User: What chemical problem does this site on the Pseudomonas type 1 fimbrial protein pose for a binder?

Target: MNRTYLVLAAATSAFVMSAAQASDGTINFSGQLTAQTCTTSVNGTSNVGTVTLPTFSIASLASAGATVGATNFTINLSGCQGTIATAAAIFEAGAGVDPTTQNIRNTGNATGVQLQLLDSNGAVIKAGDTSQTANTARTAVTGATAVLPYAVQYVASAATTAGTVVGSVTYSINYQ

Starting minibinder: EEEEEDEELEELNRKYEEELRKYQEEFQKLLGGKHLIIFQGPPDVEDEEEYEEYQRQMFEQIKKLLEEYKKQ

Predicted structure:
Amino acid sequence: MNRTYLVLAAATSAFVMSAAQASDGTINFSGQLTAQTCTTSVNGTSNVGTVTLPTFSIASLASAGATVGATNFTINLSGCQGTIATAAAIFEAGAGVDPTTQNIRNTGNATGVQLQLLDSNGAVIKAGDTSQTANTARTAVTGATAVLPYAVQYVASAATTAGTVVGSVTYSINYQ
Amino acid sequence: EEEEEDEELEELNRKYEEELRKYQEEFQKLLGGKHLIIFQGPPDVEDEEEYEEYQRQMFEQIKKLLEEYKKQ
């Protein structure tokens, strides 16, 4: 007496529809709030800073990447509170900054020109870029004060045309 | 004649700086105190009319910049 059980293995082709994961990447946010503060002024004069560059012919800015007219300015820190070893300015994204080039936009009528920021080592500062906290040269804070040295220059993004150049950028201070 | 030109340029510079301060105050109200205004300086000119025309054009461009920030 042998009952042979035929086990019908029904191969159910289970289409496992992998649920698309809603997050293929992780965006990590980190930051810090501190009690460290200083009063700031541009060139030691006022909260509202102006920097005036010399006039140059478009021959000095004939092709993309050309630069001319580097002009020094300082951001002066005074009345610093809290324990601060070093500081650097952070030049912020906003209406005055071209997010593609990370230079200050020209709202004047010259074309192909922008304004480029430099740190005290002559390294380009990428306005609006978070890498500034790591890359911009820092200044020691001594006796509740510091003088942060910077420069700004004309930079060609393309062949330039003659006209006026005007730009603006906001800044904050990174304390360490 | 040179003294008269120096006095008139001096007065024109005072008016320029007063007007610039007014725009700086507007930028400060809009953006707070931590900003830079960066602009092309005057060409080396001795003519009052050329210097005055530079100032007029520059303030028109500064005004346009201020209006762009107001849209932000």

Advisor: The site is a groove between beta strands, with backbone groups along its edges that need hydrogen-bond partners and a hydrophobic floor that needs shielding from water. The 72-residue binder lays a strand into it, with a helix on either side. All structures and outcomes here are computed from models of the interface, not measured.

User: Suppose the binder's leucine 36 changes to serine. What happens to binding?

Advisor: Little change is predicted, so the starting design remains the running best. Leu36, on the binder strand, nestles against target Val42, Phe73, Phe91, Val169 and Tyr171, whereas serine touches only Thr170. Binder His35 takes over a backbone bond to target Tyr171, and binder Lys34 gains a salt bridge to target Glu92, which may compensate.

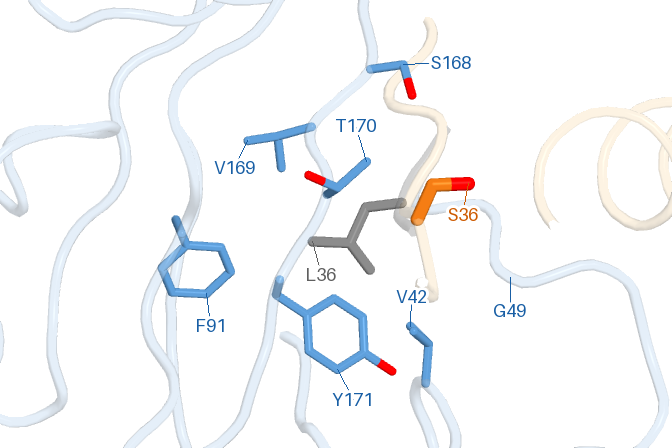
Leucine 36 to serine, with the old side chain gray, the new one orange, and target residues including Val42, Phe91 and Thr170 blue. Here and below, any dashes link polar atoms that lie close in one sampled model; the text counts only contacts that most of the models share.

User: Is isoleucine 38 to valine a gain, a loss or neutral?

Advisor: Neutral in the prediction, and it is not kept. The shorter strand residue still reaches target Leu115 and Val152 and keeps its backbone bond to Gly167.

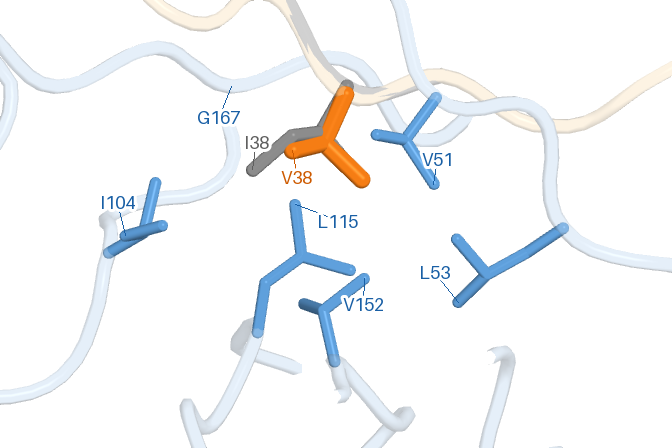
Isoleucine 38 to valine, beside target Leu115, Val152 and Gly167.

User: How would binding shift with lysine 34 to arginine?

Advisor: It is predicted to strengthen, and this mutant becomes the running best. In the loop before the strand, Arg34 trades lysine's backbone bond to target Tyr171 for a salt bridge with Glu92, a natural partner for its guanidinium group.

The pose also shifts, sliding the strand by one residue. Binder Ile37 and Phe39 now face the floor, while Leu36, Ile38 and Gln40 lie along one edge. The gain may reflect both the salt bridge and this new register.

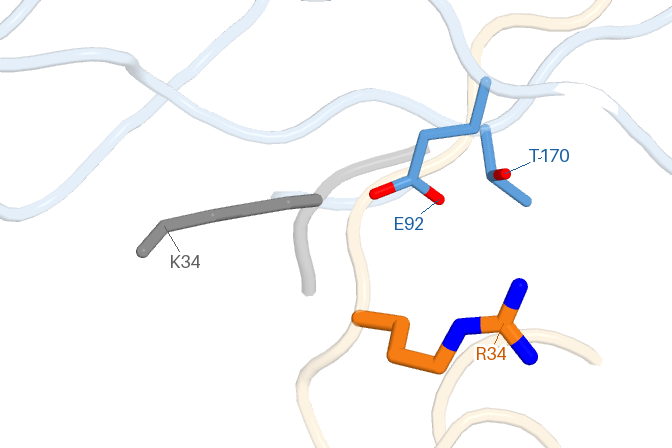
Lysine 34 to arginine near target Glu92 and Thr170, with the old binder laid onto the new pose.

User: Suppose we introduce glutamine 40 to tryptophan and glutamine 61 to phenylalanine. What follows?

Advisor: Predicted binding weakens greatly, and neither change is kept. The pose shifts, and Trp40 keeps its backbone pairing but leaves target Thr50 and Thr52 for Thr4 and Tyr5. On the second helix, Phe61 finds no steady partner, where glutamine touched target Gly108 and Val166 and hydrogen-bonded to Thr164. Either bulky ring could be responsible.

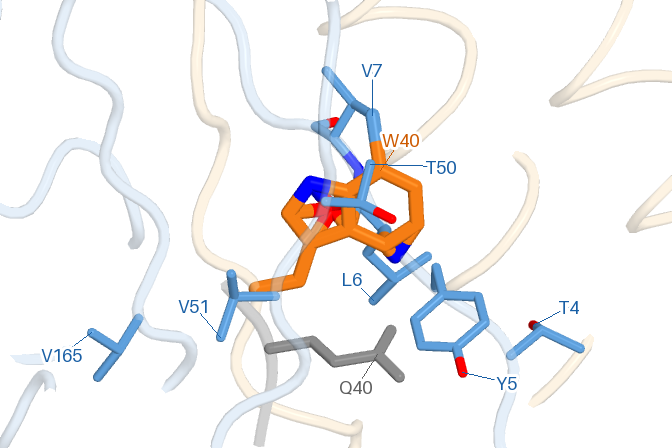
Glutamine 40 to tryptophan, with target Thr4, Tyr5, Thr50 and Val51.

User: How would you label histidine 35 to leucine with isoleucine 37 to glutamine?

Advisor: A predicted loss, so the running best stands. Leu35 rests against target Ser168, giving up histidine's hydrogen bonds to Thr40, Asn47 and Tyr171. Gln37 pairs with the target's edge at Gly49 and Val51, abandoning isoleucine's place among Val42, Phe73 and Tyr171. An amide probably suits that greasy pocket poorly, though both changes may contribute.

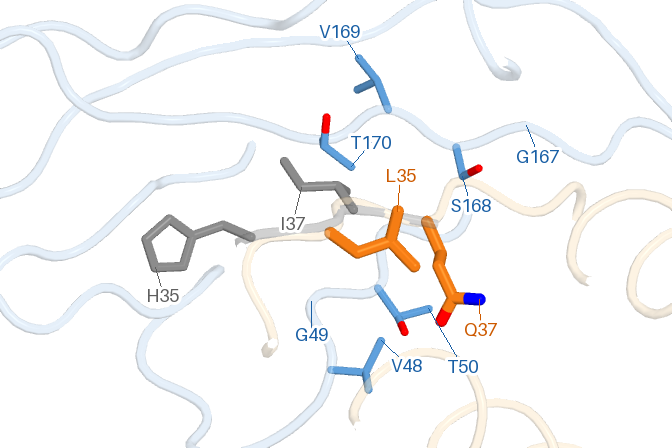
Histidine 35 to leucine and isoleucine 37 to glutamine, near target Gly49, Ser168 and Val169.

User: Which way would binding move with glutamine 61 to glycine and leucine 65 to arginine?

Advisor: It is expected to strengthen, and both helix changes join the running best. Gly61 gives up glutamine's contacts but hydrogen-bonds through its backbone to target Thr107. Leu65 lay against target Thr107, Val166 and Ser168; arginine keeps Thr107 and bonds to the backbones of Ala95 and Arg105, despite the latter's like charge. Binder Ile62 and Lys64 also gain contacts, suggesting that the helix settles closer, but neither change can be credited alone.

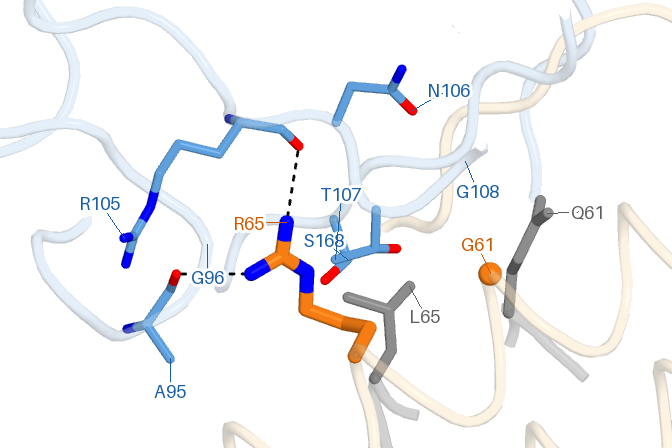
Glutamine 61 to glycine and leucine 65 to arginine, beside target Ala95, Arg105 and Thr107.

User: Suppose arginine 34 changes to asparagine and glutamate 68 to phenylalanine. What happens?

Advisor: Modelled binding falls sharply, and the mutant is dropped. In a shifted pose, Asn34 bonds to target Thr40 and Tyr171 in place of binder His35, and the salt bridge to target Glu92 disappears. On the helix, Phe68 leans on target Thr107, which glutamate only grazed. The lost charge pair is a plausible cause, though it is not isolated here.

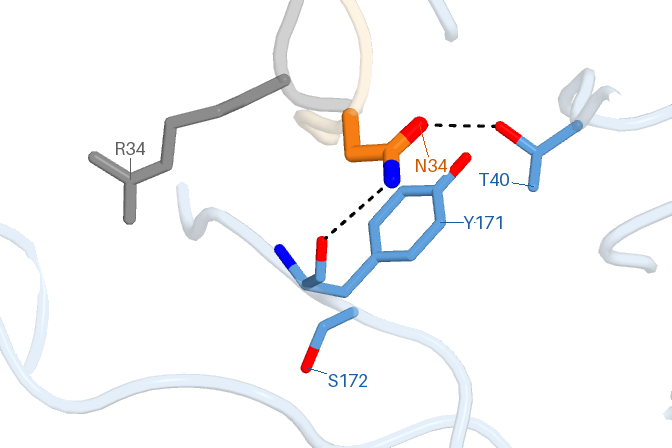
Arginine 34 to asparagine near target Thr40 and Tyr171, with the old binder laid onto the new pose.

User: Gain, loss or neutral for glutamine 40 to methionine with proline 42 to methionine?

Advisor: A computed gain, giving a new running best with a shifted pose. Met40 loses glutamine's hydrogen bond to target Thr52 but still touches Thr50 and pairs with Val51 and Leu53. Just past the strand, Pro42 sat against target Leu53, Pro54 and Thr55, whereas Met42 forms a backbone bond with target Phe56. Replacing proline frees a backbone NH and relaxes the chain, which may extend the pairing, although either change could supply the benefit.

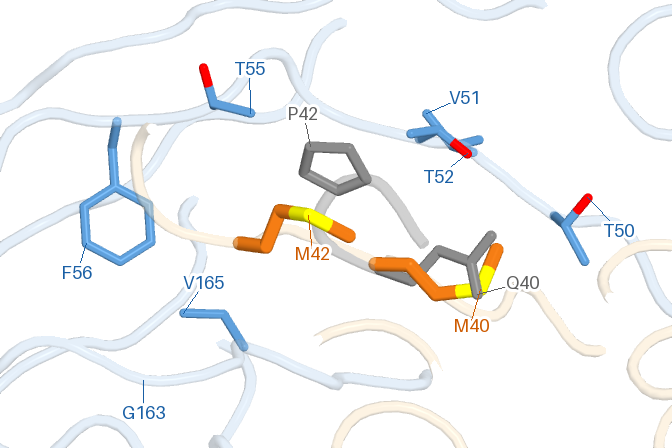
Glutamine 40 to methionine and proline 42 to methionine, along target Thr50, Thr52 and Phe56.

User: How would binding respond to phenylalanine 39 to isoleucine and glutamine 57 to glutamate?

Advisor: It is predicted to weaken, so neither is retained. Phe39 fills a broad pocket that includes target Val51, Phe73, Ile104, Leu115, Leu117 and Val152; isoleucine reaches only Leu115 and Val152. Helix position 57 hydrogen-bonds to target Asn109 either way, making the underfilled pocket the likelier cause.

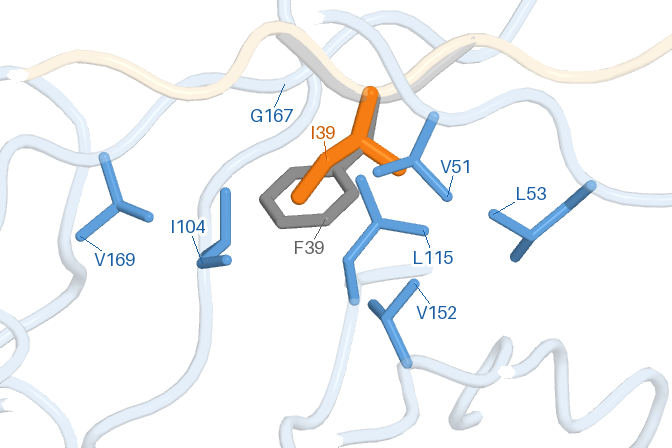
Phenylalanine 39 to isoleucine, among target Val51, Ile104, Leu115 and Val152.

User: Suppose the change is isoleucine 38 to asparagine. What then?

Advisor: Expected binding becomes much weaker, and Ile38 stays. Asparagine keeps the backbone bonds to target Gly49 and Val51, touches Thr50 and adds a hydrogen bond to Ser168. However, both it and binder Phe27 lose contact with target Val48. The new polar bond apparently cannot replace that hydrophobic cover. The valine tolerated earlier was nonpolar, though it sat in the old register.

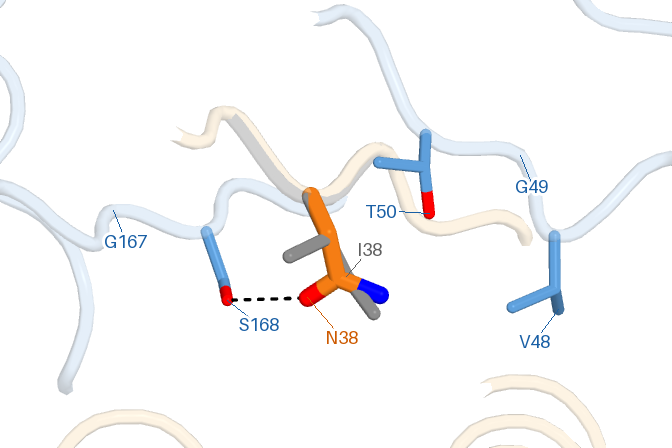
Isoleucine 38 to asparagine, near target Val48, Thr50 and Ser168.

User: What label fits isoleucine 37 to asparagine with glycine 41 to proline?

Advisor: A large predicted loss, and the mutant is discarded. It cannot be placed reliably on the target, so its contacts are unknown. Ile37 occupied the pocket at target Val42, Phe73 and Tyr171, and Gly41 paired with target Val165. Burying an amide or removing a strand's backbone NH could each be disruptive.

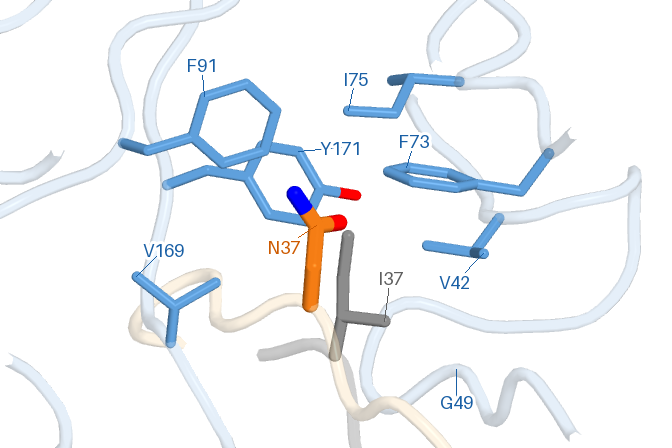
Isoleucine 37 to asparagine near target Val42, Phe73 and Tyr171, with the mutant laid onto the earlier pose.

User: How would binding shift with proline 43 to methionine and glycine 61 to asparagine?

Advisor: It weakens in the model, leaving the running best unchanged. Loop residue Pro43 touched target Phe56 and Gly163, and methionine extends to Ile58, Leu61, Tyr154 and Thr160. Asn61 still bonds to target Thr107 and adds contact with Val166. These richer contacts do not explain the loss, although binder Leu20, Phe27 and Leu36 shed contacts elsewhere.

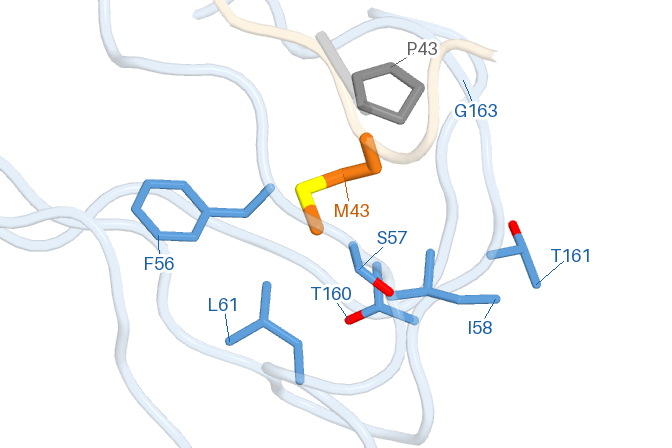
Proline 43 to methionine, beside target Phe56, Ile58, Leu61 and Gly163.

User: Suppose methionine 42 changes to leucine and aspartate 44 to threonine. What would that do?

Advisor: Predicted binding declines, and both loop changes are dropped. Met42 and Asp44 each made a backbone bond with target Phe56. Leu42 merely brushes target Thr55 and Tyr154, and Thr44 keeps only the hydrogen bond to target Thr55. The loop's release from target Phe56 probably accounts for the decline.

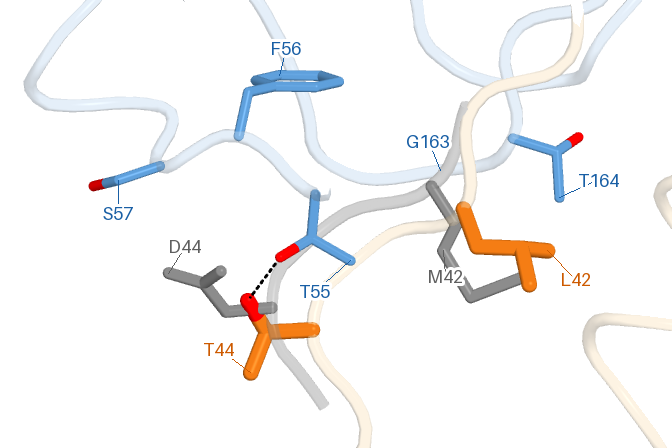
Methionine 42 to leucine and aspartate 44 to threonine, near target Thr55 and Phe56.

User: Would you call leucine 36 to tyrosine a gain, a loss or neutral?

Advisor: A computed loss, so leucine stays. Leu36 pairs with target Asn47 and Gly49 and spans Val48, Ser168, Val169 and Thr170, while tyrosine retains only Thr170. Serine had that same lone contact without penalty in the starting design, so leucine's value seems to depend on the present register.

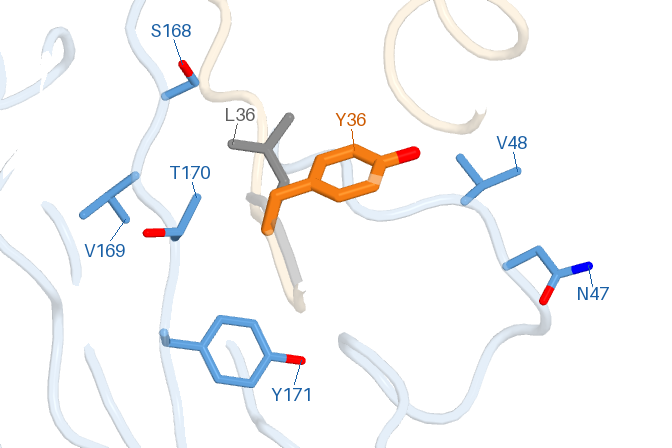
Leucine 36 to tyrosine, with target Asn47, Val48 and Thr170.

User: Where would binding go with glycine 41 to valine and lysine 64 to threonine?

Advisor: It is expected to weaken, and neither is carried forward. Val41 keeps glycine's backbone bond to target Val165 and adds contacts with Thr55 and Tyr154, while helix position 64 touches target Thr107 either way. Binder Met42 loses its bond to target Phe56, so the added bulk may displace the neighbouring loop.

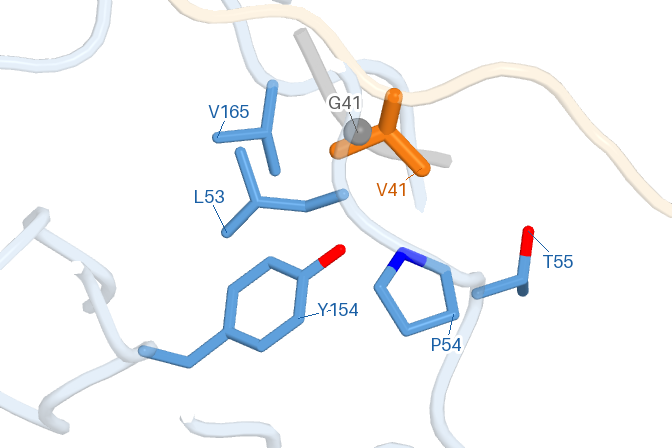
Glycine 41 to valine, among target Thr55, Tyr154 and Val165.

User: Suppose the binder takes phenylalanine 39 to tryptophan and methionine 58 to isoleucine. What happens?

Advisor: Predicted binding hardly moves, and the running best stands. Trp39 fills much the same pocket as phenylalanine and also reaches target Leu53. On the helix, Ile58 preserves methionine's contacts with target Thr164 and Val166. The pocket appears to accept a larger ring, though binder Met42 and Pro43 let go of target Phe56, perhaps offsetting any benefit.

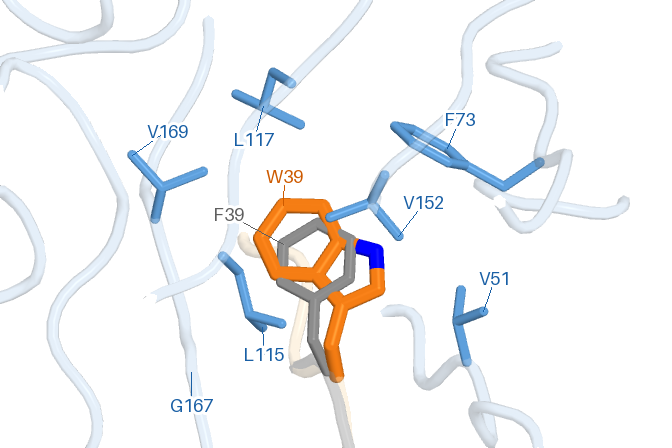
Phenylalanine 39 to tryptophan, among target Phe73, Leu115, Leu117 and Val152.

User: Which design is best overall?

Advisor: The one combining lysine 34 to arginine, glutamine 40 to methionine, proline 42 to methionine, glutamine 61 to glycine and leucine 65 to arginine. Its predicted binding is far better than the starting design's, and its interface is modelled with confidence.

Final sequence: EEEEEDEELEELNRKYEEELRKYQEEFQKLLGGRHLIIFMGMPDVEDEEEYEEYQRQMFEGIKKRLEEYKKQ

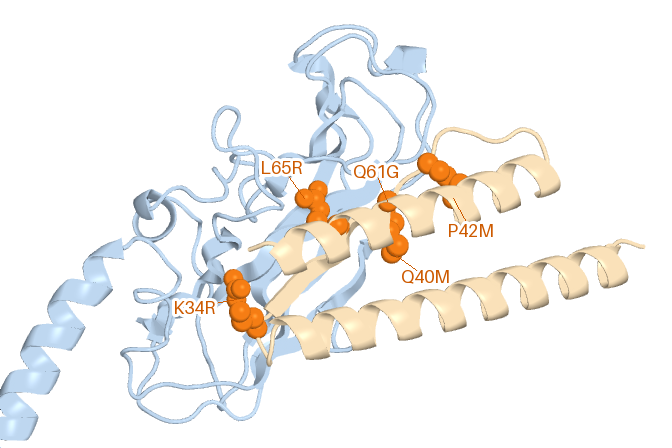
The whole final complex, with the target pale blue, the binder pale orange, and side chains that differ from the start as orange spheres.

User: What does this target want from a binder?

Advisor: The predictions favor a strand whose backbone pairs with both edges of the groove. Binder Ile37 and a large aromatic at 39 fill the hydrophobic floor, Leu36 and Ile38 cover target Val48, and Met40 and a small Gly41 continue the pairing. At one end, they favor binder Arg34 opposite target Glu92, with hydrogen bonds from binder His35. At the other, they favor a loop of Met42, Pro43 and Asp44 that holds target Phe56. On the second helix, the favored pair is Gly61 with Arg65, which reaches exposed target backbone.

They disfavor polar side chains at binder positions 37 and 38, a smaller residue at 39, tyrosine at 36, proline or valine at 41, and aromatics at 40 and 61 together, though several of these lessons rest on paired changes. Extra contacts alone do not ensure better predicted binding, especially when they cost backbone pairing or hydrophobic cover.